Student: The target is an antibiotic biosynthesis monooxygenase from an Actinomycetes bacterium: MTIVIRGTLPVRADKRDEAIAAFIAVSEGSESEAGCQVYRFSEDVREPNTFIITEHWDDEAALGGHFQTAHMAAFTSIVGDLLAGAPDVVKYQVSSFGPLHG

The starting design is an antibody Fv: VH: EVQLLESGGGLVQPGGSLRLSCAASGFDFSLRNMSWVRQAPGKGLEWVSSIILYYYFPYYADSVKGRFTISRDNSKNTLYLQMNSLRAEDTAVYYCARIMSDSTTPNEALDVWGQGTTVTVSS VL: QAVLTQPASLSASPGASASLTCTLRSGLSVGNYHIYWYQQKPGSPPQYLLRYKSDSNKQQGSGVPSRFSGSKDASANAGILLISGLQSEDEADYYCMIQHNYARVFGGGTKLTVL

Structure prediction before any mutation:
């Protein structure tokens, strides 16, 4: 059962460049993991410096493996100094998905 | 002033449950990784559990997996440890600790500790 | 097999130096780890002292005197806490720690006596 993660990360304006570099690094590590379908940071067009992470994982086991990786450990040890506020992260268990008109 | 204050310890029978609380003040609790560490009487330090930003994902020592649950309530600046199926070997002082944050170099130090709360598991 | 091994006790004279070792089990290489050190006095919680990975990658805890320093002995596969100019208040238990696979692992601790 595919797992979808959506997170919102408000970044400090004075840490924007550092945060983007950290997001790229953790994304490169995560995209190489078995069972990672999507791992993509975007910026909210209405909220400058608010970033949105979208993740698609094959299943709970793939997501569990992600939590054990060195690139996640490195990211989580520094991310608190980059943020302007608490991240908001939610998980969806997907019952079905497909093309919008499929 | 940065402070961590544990509460909720006490005497409990084997198989019982307790919930520990750790009240945080003097820093932005919502942006910090947090940990529980215990120390049995006359023994050394043992890491119990951590809860890690950005997913707020919990990690546990093997000795407590499936029995203990770490959680946090950022609106109350409070860290919790729910302890179920308690055993005599869980008898210890339980410390709440803050994990250091350093945007330039990963640092996993426990830089602030509370005074601890005592859990005694005895028949 | 313990991940980190520390001698149970060590004695040294005031004004001298004490060298506290923290040995990693076989299969782990000390060069790959940051070694964290904590001091604990009776009746008190531990206090963070310092972290050492290399001379270019180390960090002293807030308010910790420079007479406390870290190093490594690669041939012994060990982290080292050096305390120079020992004072009576340095009498305490000392713990090393590493992060290994998301776990924090402590050594068993060394009781330092200053005589």
């Amino acid at each position: 059962m595919t797992i979808v993660i959506r997170g919102t990360l408000p970044v400090r304006a004075d840490k924007r460049d550092e945060a983007i570099a950290a997001f790229i690094a953790v994304s490169e590590g995560s995209e190489s993991e078995a069972g990672c379908q999507v791992y993509r940071f975007s910026e909210d067009v209405r909220e400058p410096n608010t970033f949105i992470i979208t993740e698609h994982w094959d299943d709970e086991a793939a997501l569990g493996g992600h939590f054990q990786t060195a690139h996640m450990a490195a990211f989580t040890s520094i991310v608190g100094d980059l943020l302007a506020g608490a991240p908001d992260v939610v998980k969806y268990q997907v019952s079905s998905f497909g093309p919008l008109h499929g | 002033e940065v402070q961590l204050l544990e509460s909720g310890g006490g005497l409990v029978q084997p198989g019982g449950s307790l919930r520990l609380s750790c009240a945080a003040s003097g820093f932005d609790f919502s942006l910090r990784n947090m940990s529980w560490v215990r120390q049995a009487p006359g023994k050394g330090l043992e890491w119990v559990s951590s809860i890690i930003l950005y997913y707020y994902f919990p990690y546990y020592a093997d000795s407590v997996k499936g029995r203990f649950t770490i959680s946090r309530d950022n609106s109350k600046n409070t860290l919790y440890l729910q302890m179920n199926s308690l055993r005599a070997e869980d008898t210890a002082v339980y410390y709440c600790a803050r994990i250091m944050s350093d945007s330039t170099t990963p640092n996993e130090a426990l830089d602030v500790w509370g005074q601890g709360t005592t859990v005694t598991v005895s028949s | 097999q313990a991940v980190l091994t520390q001698p149970a006790s060590l004695s040294a004279s005031p004004g001298a130096s004490a060298s506290l070792t923290c040995t990693l089990r076989s299969g782990l290489s000390v060069g790959n780890y940051h070694i964290y050190w904590y001091q604990q006095k009776p009746g008190s919680p531990p206090q963070y002292l310092l972290r050492y990975k290399s001379d270019s990658n180390k960090q002293q805890g807030s308010g910790v005197p420079s007479r406390f320093s870290g190093s490594k002995d690669a041939s012994a596969n060990a982290g080292i806490l050096l305390i120079s100019g020992l004072q009576s208040e340095d009498e305490a238990d000392y713990y090393c720690m590493i992060q290994h696979n998301y776990a924090r692992v402590f050594g068993g601790g060394t009781k330092l006596t200053v005589l």

How does it sit?

Tutor: The structures and binding effects we discuss are all computed, not measured. Numbering is sequential along each chain; antibody residues are marked heavy or light, and the rest are the target's. In CDR-H2, heavy Y54 and heavy Y55 reach strand residues, including E55 and V89. CDR-H3 lies by the helical I78, D81 and L82, while CDR-L3 meets Q68, T69 and A73.

Student: With that as our reference, what about heavy L53I with heavy Y59N?

Tutor: The leucine rests against V79 and P87, and the tyrosine hydrogen-bonds to the F67 backbone. This candidate is a far poorer predicted binder. It cannot be placed reliably. Asparagine may be too short to reach that backbone, but either replacement could be responsible.

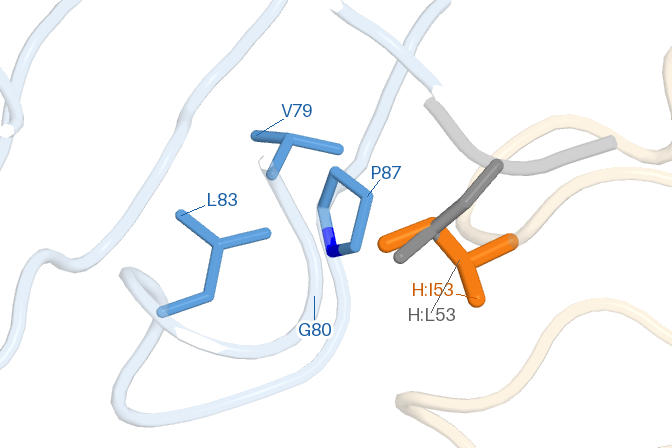
Heavy L53I, overlaid on the reference pose near V79, G80, L83 and P87, with the old side chain gray, the new orange and target residues blue. The close-ups each come from a single predicted structure, whose polar contacts are dashed; the text counts only contacts that most of the models share.

Student: And heavy S101N with light Y102M?

Tutor: The serine grazes S77, G80 and D81; the tyrosine covers Q68, T69 and A73 and bonds to the T69 backbone. Predicted affinity is about unchanged. Asparagine hydrogen-bonds to D81, but methionine keeps only Q68 and other CDR-H3 contacts drop away, so gains and losses may cancel.

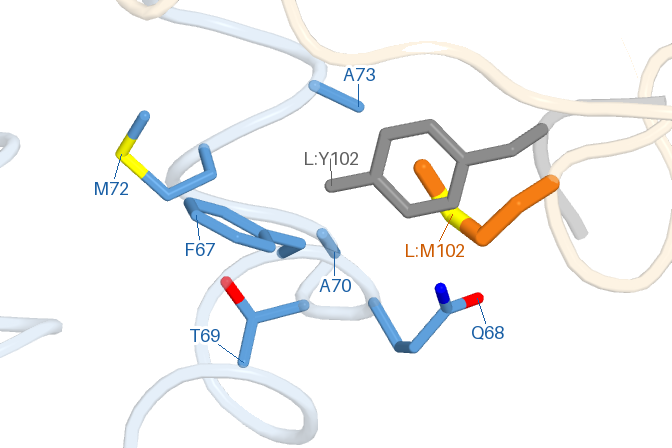
Light Y102M beside Q68, T69 and A73.

Student: What if light Y102V alone removes that ring from Q68, T69 and A73?

Tutor: It is predicted to be tolerated, and the reference stays. Valine touches just Q68, suggesting that the ring's wider contacts add little.

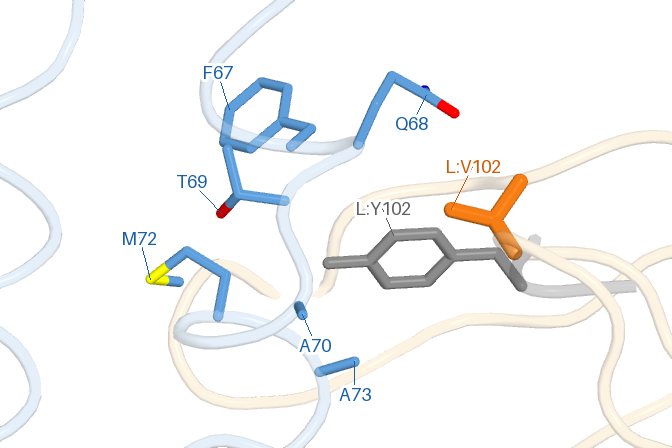
Light Y102V beside Q68, T69 and A73.

Student: What does heavy E108F do?

Tutor: The glutamate only brushes A73 and S77. Predicted affinity rises, making this the reference. Phenylalanine settles against both residues, probably covering this small-residue helix face better than a charged group that prefers water.

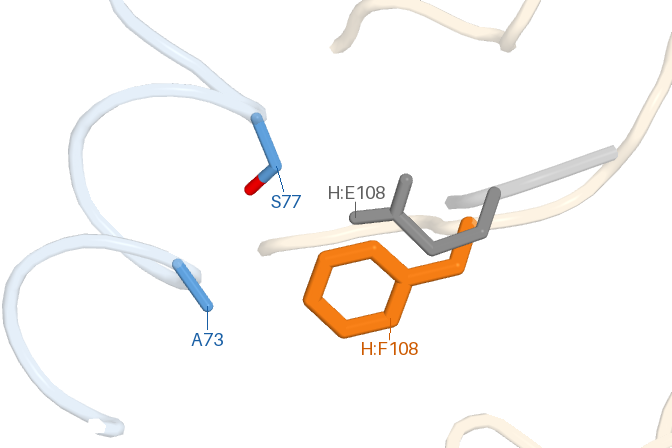
Heavy E108F with A73 and S77.

Student: How about heavy Y59K with heavy D102T?

Tutor: The tyrosine leans on F67 and bonds to its backbone; the aspartate's own backbone bonds to D81. The pair is predicted to be severely damaging. No dependable pose emerges. Both candidates lacking heavy Y59 fare badly, which implicates it, though neither isolates it.

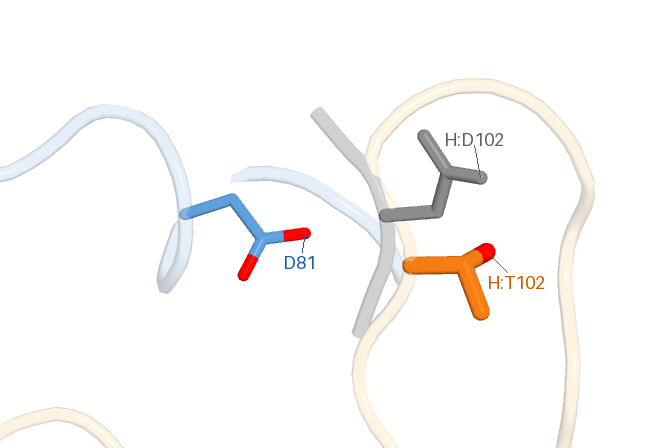
Heavy D102T near D81.

Student: And heavy N33S?

Tutor: The asparagine hydrogen-bonds to the T76 backbone. The replacement is predicted to diminish binding. Serine makes no lasting contact, probably because it falls short of that backbone.

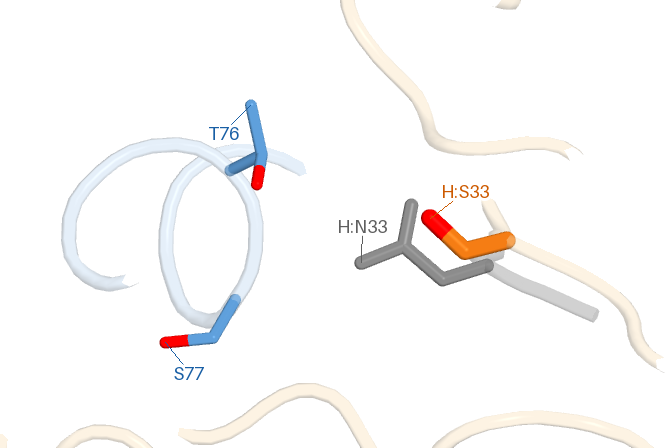
Heavy N33S near T76 and S77.

Student: What of heavy F57Y with light Y102N?

Tutor: The phenylalanine sits against F67. The tyrosine here bonds to the backbones of Q68, T69 and A70 and also touches A73. The calculation favors this candidate, so both replacements carry forward. Heavy Y57 keeps F67, and light N102 bonds to the backbone and side chain of Q68. A compact amide may suit that polar spot, but the credit cannot be divided.

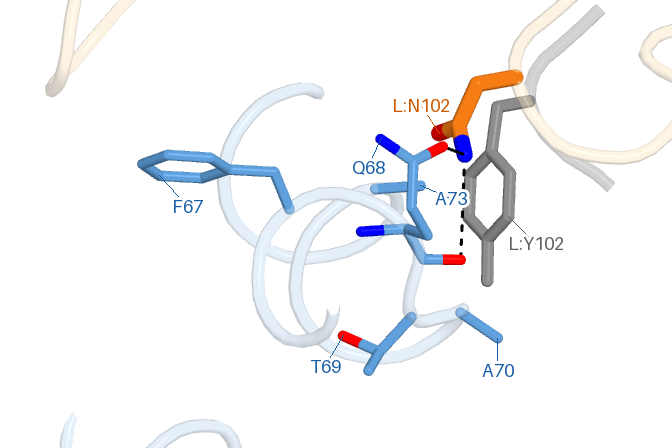
Light Y102N near Q68, T69, A70 and A73.

Student: Where does heavy S101R lead?

Tutor: The serine now hydrogen-bonds to D81. Predicted affinity falls. Arginine forms a salt bridge with D81 and bonds to the G80 backbone, so the contacts don't explain it. Immobilizing and dehydrating a long, charged side chain may cost more than it returns.

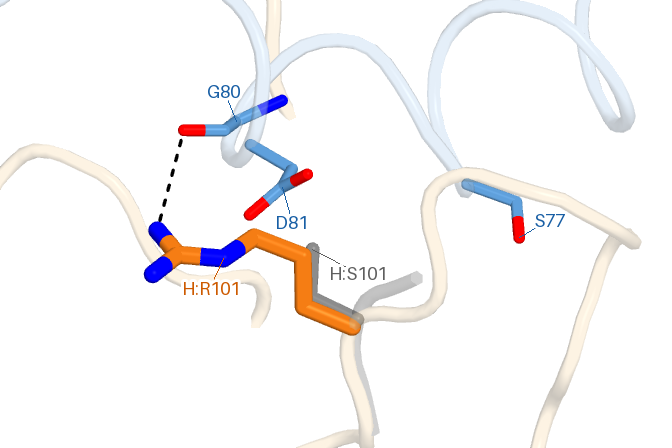
Heavy S101R with S77, G80 and D81.

Student: And heavy Y54M?

Tutor: The tyrosine nestles among L9, I53, M72, F75 and V89 and hydrogen-bonds to E55. This is a better predicted binder and becomes the reference. Methionine contacts L9, I53, F75 and P87, without the E55 bond. A flexible, nonpolar chain plausibly fits this greasy pocket more comfortably than a rigid ring.

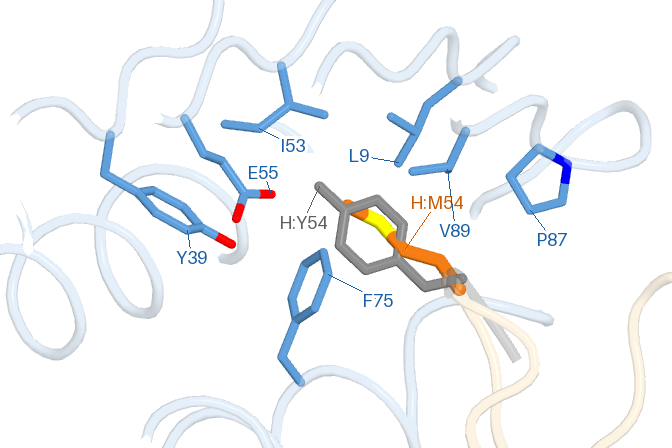
Heavy Y54M among L9, I53, E55, F75 and P87.

Student: What happens with light Q99F?

Tutor: The glutamine has no consistent target partner. The replacement is predicted to boost binding and is kept. Phenylalanine reaches A73, probably extending the nonpolar cover from heavy F108, although light N102 loses its bond to the Q68 side chain.

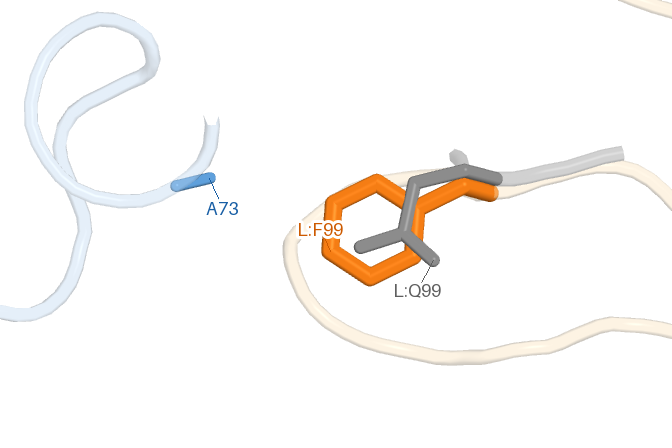
Light Q99F beside A73.

Student: How do heavy I52D and heavy L53M fare together?

Tutor: The isoleucine touches T76, and the leucine P87. The pair is predicted to be advantageous and joins the reference. Aspartate stays against T76, methionine spans G80 and P87, and heavy Y57 gains a hydrogen bond to Q68. Methionine's reach may help, but neither replacement appears alone.

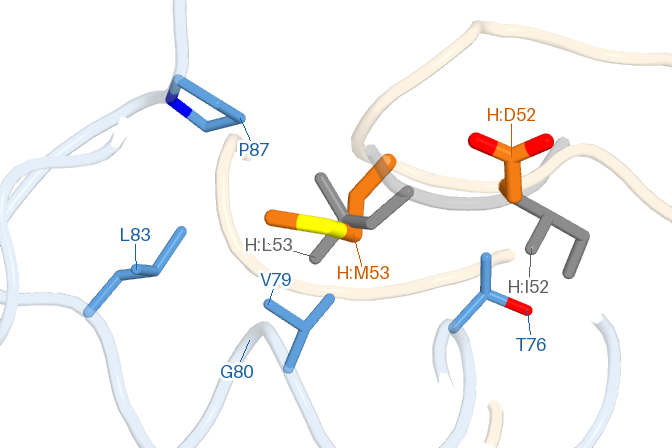
Heavy L53M and heavy I52D near T76, G80 and P87.

Student: And heavy F108H?

Tutor: The phenylalanine lies on A73 and S77. Predicted affinity hardly moves, so phenylalanine stays. Histidine only skims both residues, suggesting that close packing here is not essential in this design.

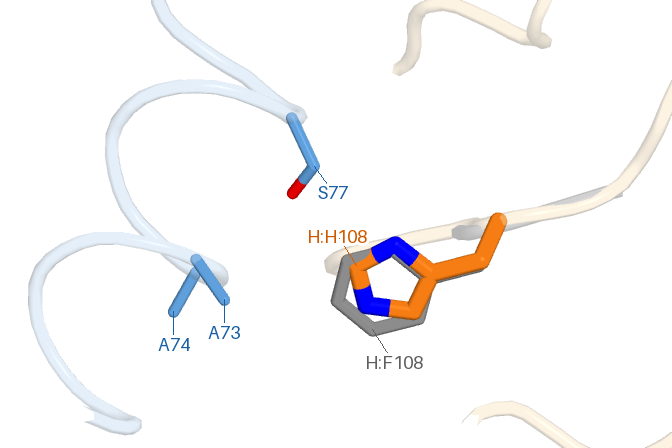
Heavy F108H with A73, A74 and S77.

Student: What about heavy Y57V with heavy F108I?

Tutor: The tyrosine touches F67 and bonds to Q68, while the phenylalanine covers A73 and S77. This candidate is disfavored by the calculation. Valine retains F67 without the bond, and isoleucine merely grazes S77. Since histidine's loose contact is tolerated, losing the tyrosine may matter more, though that is unproven.

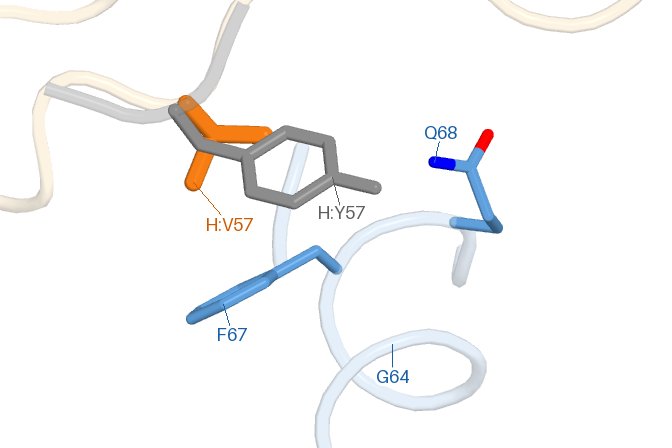
Heavy Y57V near G64, F67 and Q68.

Student: What does heavy S103A do?

Tutor: The serine hydrogen-bonds to K15, E18 and D81 and rests against D81 and L82. The replacement is predicted to be neutral, leaving the reference as it is. Alanine keeps only the packing, so those bonds may be worth little more than bonds to water.

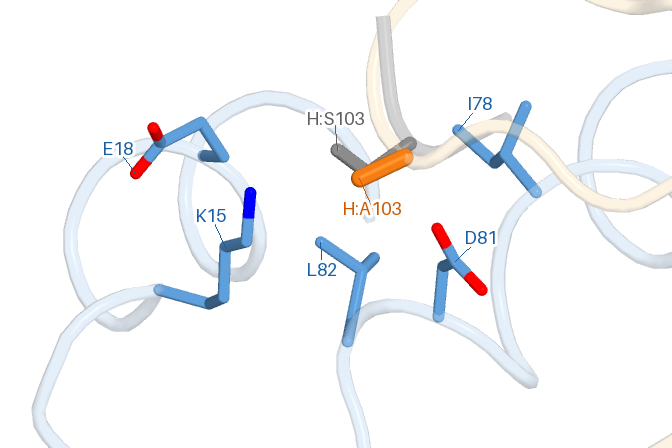
Heavy S103A near K15, E18, D81 and L82.

Student: And heavy S103N, replacing that same serine beside K15, E18, D81 and L82?

Tutor: Predicted affinity stays about level, and serine remains. Asparagine preserves the packing and a bond to D81, again suggesting a permissive position.

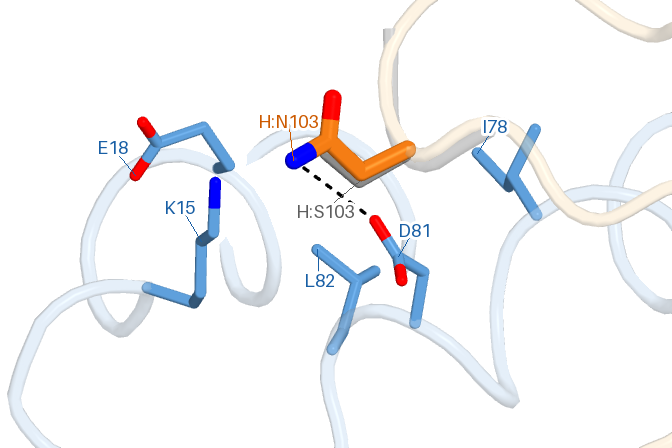
Heavy S103N near K15, E18, D81 and L82.

Student: Which candidate ranks highest overall?

Tutor: The one combining heavy I52D, L53M, Y54M, F57Y and E108F with light Q99F and Y102N. It has a confidently modelled interface and is a far better predicted binder than the start: VH: EVQLLESGGGLVQPGGSLRLSCAASGFDFSLRNMSWVRQAPGKGLEWVSSIDMMYYYPYYADSVKGRFTISRDNSKNTLYLQMNSLRAEDTAVYYCARIMSDSTTPNFALDVWGQGTTVTVSS VL: QAVLTQPASLSASPGASASLTCTLRSGLSVGNYHIYWYQQKPGSPPQYLLRYKSDSNKQQGSGVPSRFSGSKDASANAGILLISGLQSEDEADYYCMIFHNNARVFGGGTKLTVL

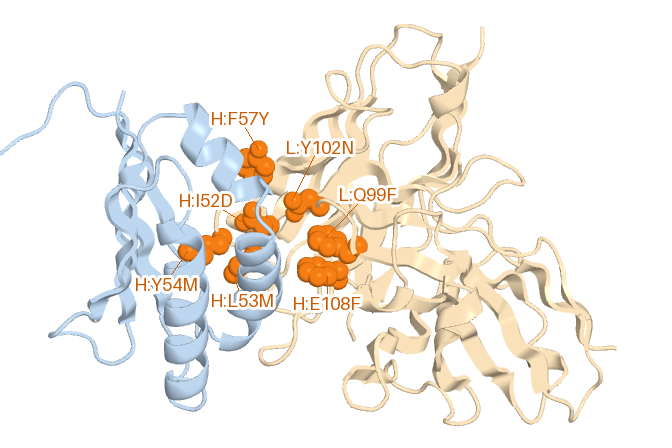
The final complex, target pale blue and binder pale orange, with side chains that differ from the start as orange spheres.

Student: So what does this target want from a binder?

Tutor: The predictions favor flexible nonpolar packing from heavy M54 among L9, F75, P87 and V89, and rings near A73 at heavy 108 and light 99. They favor, as pairs, heavy D52 with heavy M53 along T76, G80 and P87, and heavy Y57 with light N102 around F67 and Q68. Heavy Y55, never varied, supplies a hydrogen bond to E55.

They also favor keeping heavy N33 and probably heavy Y59, whose side chains reach the target backbone. Heavy 103 accepts serine, alanine or asparagine. They argue against shortening heavy 33 to serine, putting arginine at heavy 101 despite its salt bridge, and swapping both rings at heavy 57 and 108 for branched aliphatic side chains.